The starting design is a 115-residue nanobody that sets all three CDR loops against its target, hydroxymyristoyl-ACP dehydratase from Bacteroidota. Every structure and every effect on binding described here is computed rather than measured.

Target sequence: MKVKDFRITGVIPQRSPIVMVDELTYCDEYSATTKFCIESDNIFCENNFFQEVGIIENIAQTAAAMSGHKLLLNNQPIKLGFIGAIKNLHVYRLPIVFSTIETTVTIENKVMNVQFIKGIVRVGDNIIAECEMKIFLEE

Starting design: QLQLVESGGGLVQAGGSMRLSCAASRNIRLYIMGWHRQAPGKQRELVAKIVLRNTDYADSVKGRFTISRDNTKNTVYLQMNSLKVEDTAVYYCAARLGLQGGVYWGQGTQVTVSS

Structure prediction before any mutation:
Amino acid sequence: MKVKDFRITGVIPQRSPIVMVDELTYCDEYSATTKFCIESDNIFCENNFFQEVGIIENIAQTAAAMSGHKLLLNNQPIKLGFIGAIKNLHVYRLPIVFSTIETTVTIENKVMNVQFIKGIVRVGDNIIAECEMKIFLEE
Amino acid sequence: QLQLVESGGGLVQAGGSMRLSCAASRNIRLYIMGWHRQAPGKQRELVAKIVLRNTDYADSVKGRFTISRDNTKNTVYLQMNSLKVEDTAVYYCAARLGLQGGVYWGQGTQVTVSS
């Protein structure tokens, strides 16, 4: 799926300073990929590194962007999503400020208004974090 | 399941000080931590929150209350100075997963400020 003409603010409701994704670069029925350049004044940075709490938010907002893109394509209003649970969080490396992370979420299951997603975060060719996340979507 | 247990509440005279503690059953570095309070007949309100080094306070407590955390002990603190009778409430520790995530609550600890 080509996403070149969609700005992130068109597919998620978050605005600065709480936006943790810059661009939705790929989206299909079951997955989405975003890019995010980490600025030095980001609220989730400490000692020049983007912390686990920020990585969690970046994955969640990637899932939100996926849902928002689908709703936009169907002329439906954007729905709010909430993190219900995180499992199997592995952070292999905290990304340094000014690096760009690329995050892919994949839908593993849906039950009613709940999405179960796998999130994988990369810097360049390297996976730096992954987790499973349970997302509740507003009905 | 994250469990939160508050301690340190009790009776204190107006103008006095008290420190609340919140012990967490798991690593708190993944959460936005905070303190809320609920006075009788009122809605629960945010008092203070902390994520990494960033803190935020309700206007009614700025300059008097300080939130802090010790990640090695999985503990969050609320230092309350210059206490007023209107600070009387049950104080609850809170942990939020992400900016829009669900909130885990402690059972609460009573703070009573007498004149």

Numbering runs sequentially along each chain, not by an antibody scheme. In CDR1, R29 forms a salt bridge with target E52, and L30 rests on target E52, I56 and L89. In CDR2, V51 and L52 cover target F44 and V53, while R53 pairs with target E46. In CDR3, L97 lies against target I83, A85 and I86, L99 meets target I18, F44 and E57, and G102 shares a backbone hydrogen bond with target I83.

## Trial 1

Assume we introduce L to V at position 30 and G to Q at position 102. Is binding predicted to drop?

Prediction: No, it is expected to rise, and both substitutions are carried forward.

The smaller V30 keeps only target I56 among leucine's partners. Q102 retains the backbone bond to target I83 and adds contact with G84, while binder Q100 gains its own backbone bond to I83. Closer pairing with this target strand may explain the gain, though neither substitution is tested alone.

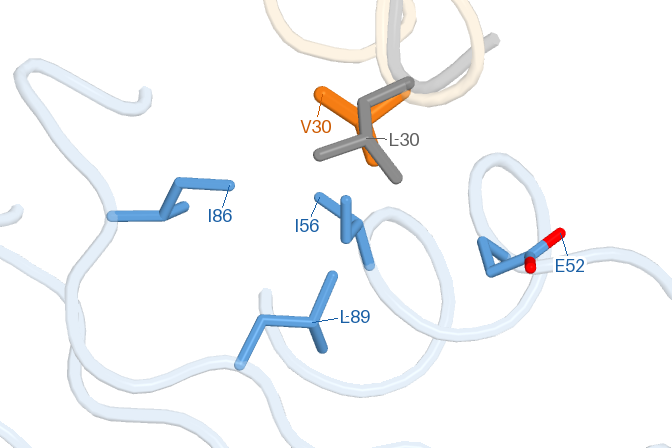
L to V at position 30, with the old side chain gray, the new one orange, and target E52, I56, I86 and L89 blue. These views use one predicted model apiece and draw its polar contacts as dashes; the text goes by what most predictions agree on, which may be fewer bonds.

## Trial 2

Does binding get worse or better with L to I at position 97 and Q to M at position 100?

Prediction: Most likely neither, so the best design so far stands.

I97 covers the same target residues as leucine. M100 gives up hydrogen bonds to target Q14 and I83 and only grazes the strand. The contacts do not explain why that loss goes unpenalised.

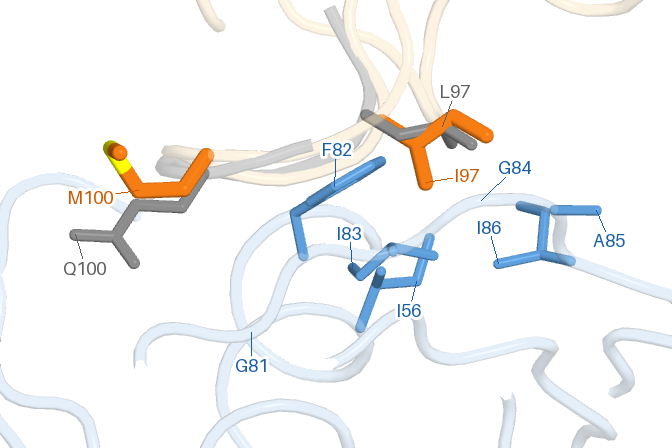
L to I at position 97 and Q to M at position 100, beside target G81 through I86.

## Trial 3

How would you evaluate the effect on affinity of L to G at position 99 and Y to L at position 104?

Prediction: Computed affinity decreases, and neither is kept.

G99 still hydrogen-bonds to target E57 through its backbone, but has no side chain to bury against I18 and F44. L104 loses a faint contact with target G84, and binder Q100 loses its bond to target I83. The emptied hydrophobic site is a plausible cause.

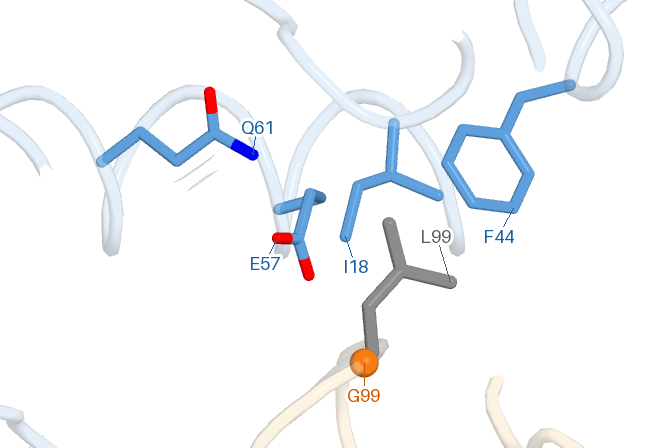
L to G at position 99, with target I18, F44, E57 and Q61.

## Trial 4

How would you summarise the consequence of L to N at position 52 and G to Y at position 101?

Prediction: Greatly reduced binding in the model, so both are dropped.

L52 lies against target F44, E46, Q51 and V53, and G101 skims target F82 and I83. The variant cannot be placed reliably, so its contacts are unknown. Asparagine may suit the greasy patch poorly, or tyrosine may crowd the strand.

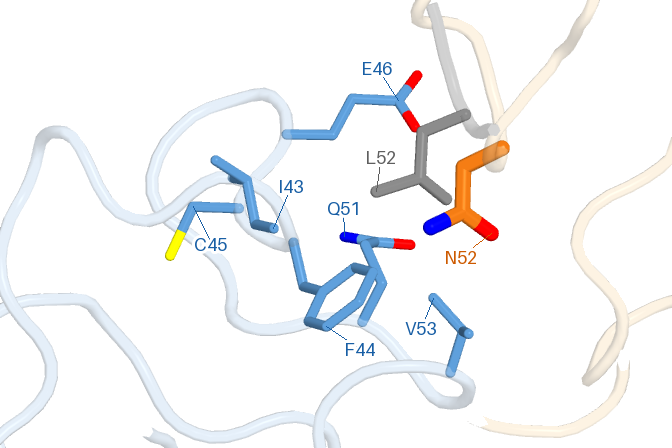
L to N at position 52, with target F44, E46, Q51 and V53.

## Trial 5

A colleague thinks D to N at position 56 with L to I at position 99 weakens binding. Do you agree?

Prediction: No, modelled binding is comparable, and the best design so far stays.

Binder position 56 makes no lasting contact either way. I99 reproduces leucine's contacts with target I18, F44 and E57, suggesting that this site accepts either branching pattern.

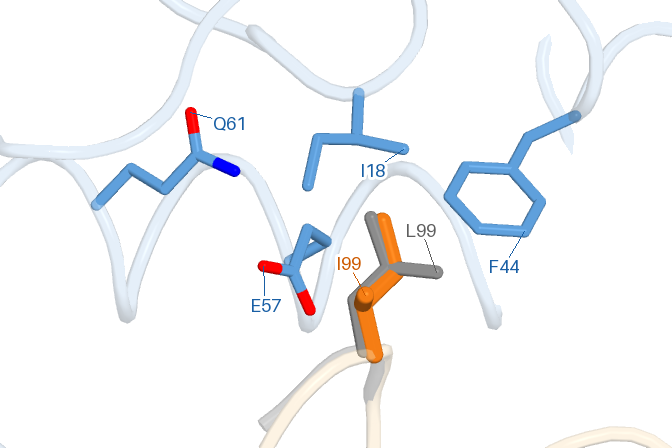
L to I at position 99, with target I18, F44, E57 and Q61.

## Trial 6

What verdict would you give L to I at position 97 with L to V at position 99?

Prediction: Neutral; computed binding is flat, and neither is adopted.

I97 again preserves the strand contacts. The shorter V99 lets go of target F44 but holds I18 and E57, while binder V30 picks up target E52. Reaching F44 from position 99 appears dispensable here.

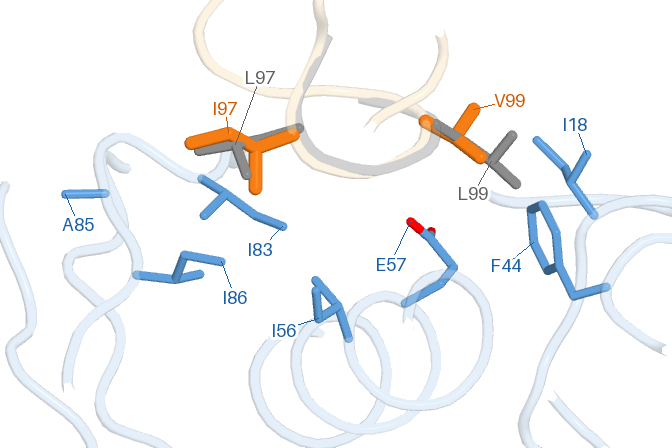
L to I at position 97 and L to V at position 99, with target I18, F44, E57, I83, A85 and I86.

## Trial 7

Suppose we introduce V to T at position 30 and V to A at position 51. Is binding predicted to drop?

Prediction: Yes, a drop is expected, so both valines stay.

T30 touches target I56 just as valine does. A51, however, loses target V53 and hardly reaches F44. Lost hydrophobic coverage is a likely explanation, although threonine's polarity could contribute.

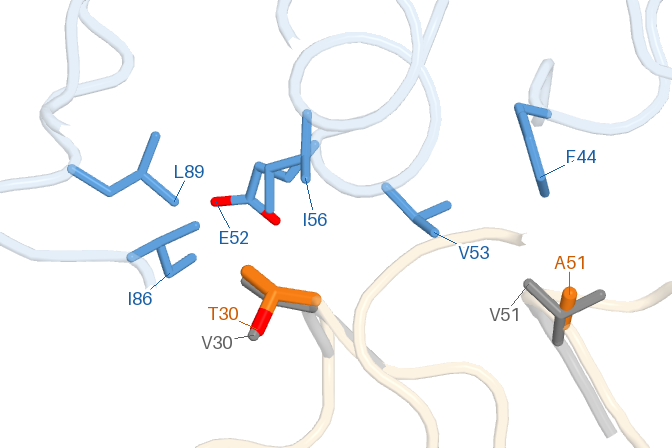
V to T at position 30 and V to A at position 51, with target F44, V53 and I56.

## Trial 8

Can you tell whether binding gets worse or better with G to T at position 98 and L to I at position 99?

Prediction: Worse, most likely, and the pair is set aside.

T98 presses on target E57 and I83, which glycine only brushes, and I99 keeps leucine's contacts. Binder Y104 gains a hydrogen bond to target G84, but Q100 loses its bond to target I83 and Q102 its contact with G84. Since I99 is tolerated in trial 5, threonine may be distorting the loop.

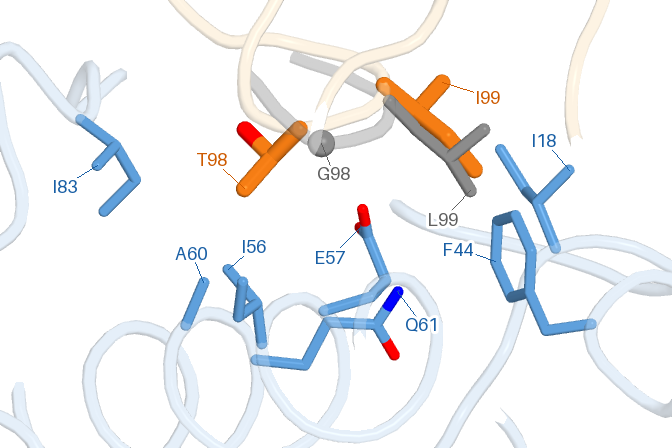
G to T at position 98 and L to I at position 99, with target I18, F44, E57 and I83.

## Trial 9

What happens to affinity with R to N at position 53 and L to I at position 99?

Prediction: No discernible effect is computed, so nothing is carried forward.

In the best design so far, R53 hydrogen-bonds to the backbone of target C45. N53 bonds to target E46 instead, and binder framework residue R69 gains a salt bridge there. With I99 matching leucine's contacts, this looks like an even exchange of polar interactions.

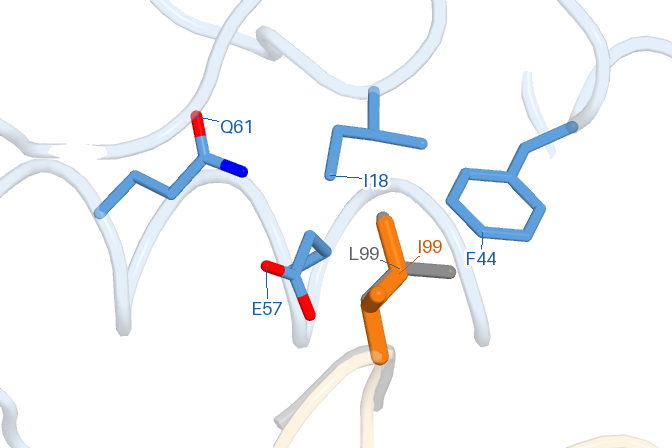
L to I at position 99, beside target I18, F44 and E57.

## Trial 10

How would you sum up G to T at position 98 combined with Q to L at position 100?

Prediction: Sharply reduced binding is expected, and neither is retained.

Beforehand, G98 lightly touches target E57 and I83, and Q100 hydrogen-bonds to target Q14 and I83. Afterwards, no trustworthy arrangement emerges, so contacts cannot explain the size of the fall. Both variants carrying T98 fare badly, hinting that the loop needs glycine's flexibility.

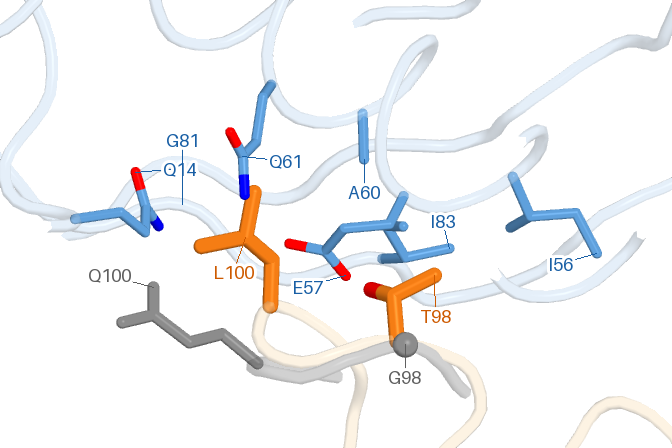
G to T at position 98 and Q to L at position 100, with target Q14, E57 and I83.

## Trial 11

Is it true, as a colleague thinks, that R to H at position 29 with L to V at position 52 binds more poorly than the best design so far?

Prediction: No, it is modelled to bind more strongly, and both substitutions are kept.

H29 rests against target E52 in place of the salt bridge. V52 holds target F44, E46 and Q51, though both it and binder V51 lose target V53. Binder V30 gains target L89. The loops may settle more comfortably, but the contacts give no clear reason for the improvement.

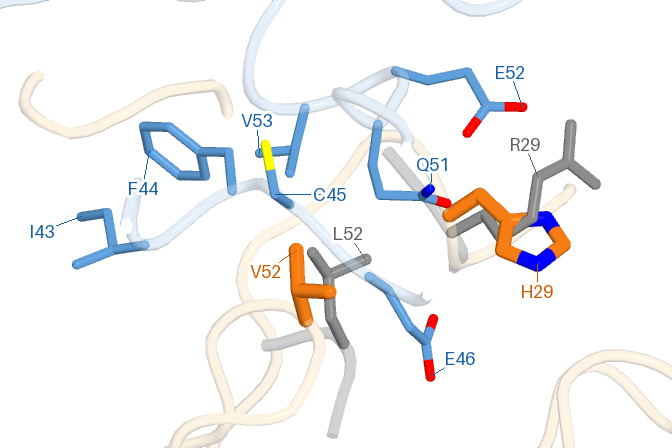
R to H at position 29 and L to V at position 52, with target F44, E46, Q51, E52 and V53.

## Trial 12

What is your verdict on H to M at position 29 with Q to L at position 100?

Prediction: Favourable; computed binding goes up, making this the best design so far.

M29 trades target E52 for Q51 and forms a backbone-to-backbone hydrogen bond with target V53. L100 keeps the backbone bond to target I83, which needs no glutamine side chain. Binder N27 now hydrogen-bonds to target E52, and R69 forms a salt bridge with target E46. These added links may account for the gain. L100 is acceptable here, casting further suspicion on T98 in trial 10.

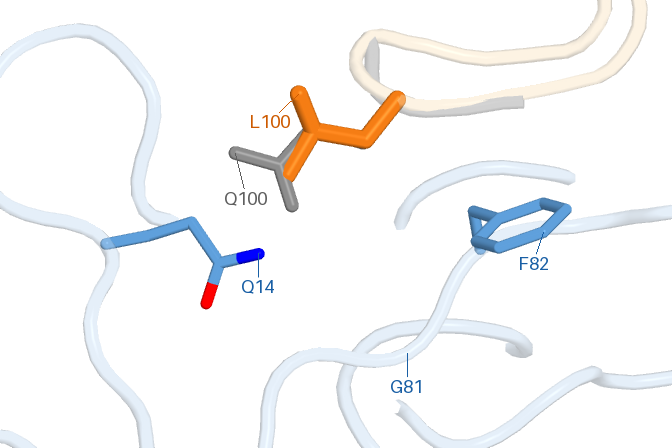
Q to L at position 100, with target Q14, G81 and F82.

## Trial 13

Assume we make M to R at position 29 and R to F at position 53. Is binding predicted to drop?

Prediction: Yes, it is expected to drop steeply, and both are discarded.

M29 engages target Q51 and V53, whereas R53 by now only skirts target C45, E46 and N47. The variant has no dependable placement. Losing methionine's contacts or putting an aromatic ring beside a polar loop could each do harm.

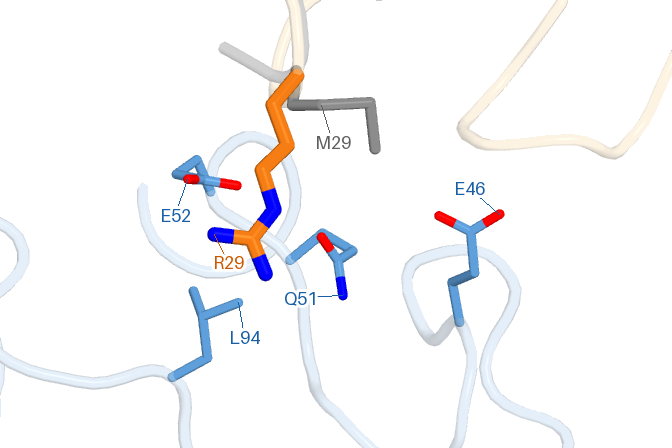
M to R at position 29, with the variant laid onto the earlier design's pose, near target E46, Q51 and E52.

## Trial 14

Does binding get worse or better with L to R at position 99 and Q to H at position 102?

Prediction: Most likely worse, so the best design so far holds.

H102 preserves glutamine's contacts with target I83 and G84. R99 keeps target I18 and E57 but loses F44. Valine also loses F44 without penalty in trial 6, so the likelier problem is a long, charged side chain in a partly hydrophobic site.

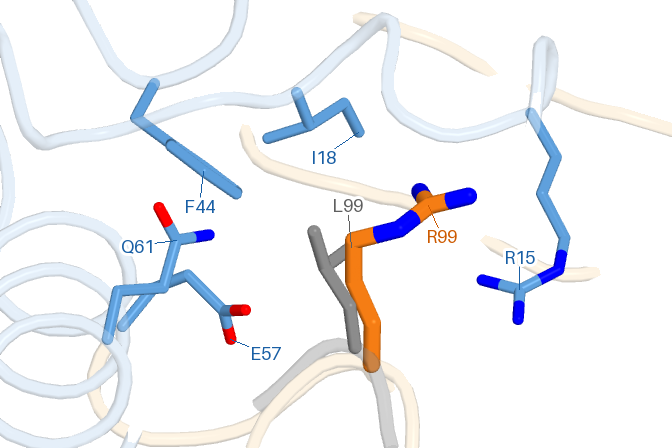
L to R at position 99, with target R15, I18, F44 and E57.

## Trial 15

How would you evaluate M to R at position 29 together with L to I at position 99?

Prediction: Modelled affinity decreases, and neither is adopted.

I99 again matches leucine. R29 touches target E52 but gives up Q51 and the backbone bond to V53. Binder N27, V30 and R69 lose their links to target E52, L89 and E46, respectively. New contacts from binder R53 and N54 to target E46 and I43 apparently fail to compensate. Given isoleucine's earlier tolerance, arginine is the likelier cause.

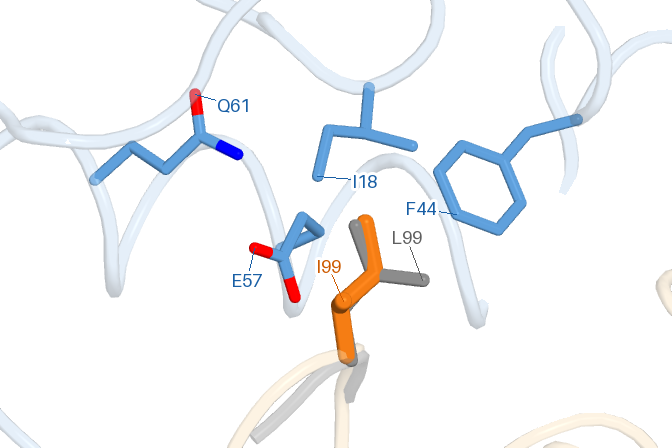
L to I at position 99, with target I18, F44, E57 and Q61.

## What the target wants

The overall best is the design from trial 12, predicted to bind far better than the start. It carries M29, V30, V52, L100 and Q102.

Final design: QLQLVESGGGLVQAGGSMRLSCAASRNIMVYIMGWHRQAPGKQRELVAKIVVRNTDYADSVKGRFTISRDNTKNTVYLQMNSLKVEDTAVYYCAARLGLLGQVYWGQGTQVTVSS

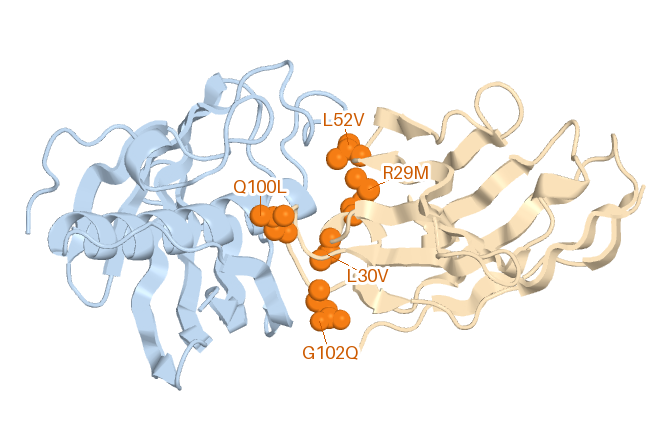
The final complex, with the target pale blue, the binder pale orange, and side chains that differ from the start as orange spheres.

The predictions favour a CDR3 that pairs its backbone with target I83 through positions 100 and 102. They also favour branched hydrophobic side chains: leucine or isoleucine at 97 against that strand, and leucine, isoleucine or valine at 99 against target I18 and E57. Valines at binder positions 51 and 52 cover target F44. In CDR1, methionine at 29 suits target Q51 and V53, with V30 reaching target L89. Binder N27 and R69 supply polar links to target E52 and E46.

Because substitutions come in pairs, the warnings are inferences. The predictions argue against replacing the binder's glycine at 98 with threonine, placing glycine or arginine at 99, shrinking 51 to alanine, or exchanging M29 for arginine. Asparagine at 52, tyrosine at 101 and phenylalanine at 53 also deserve caution.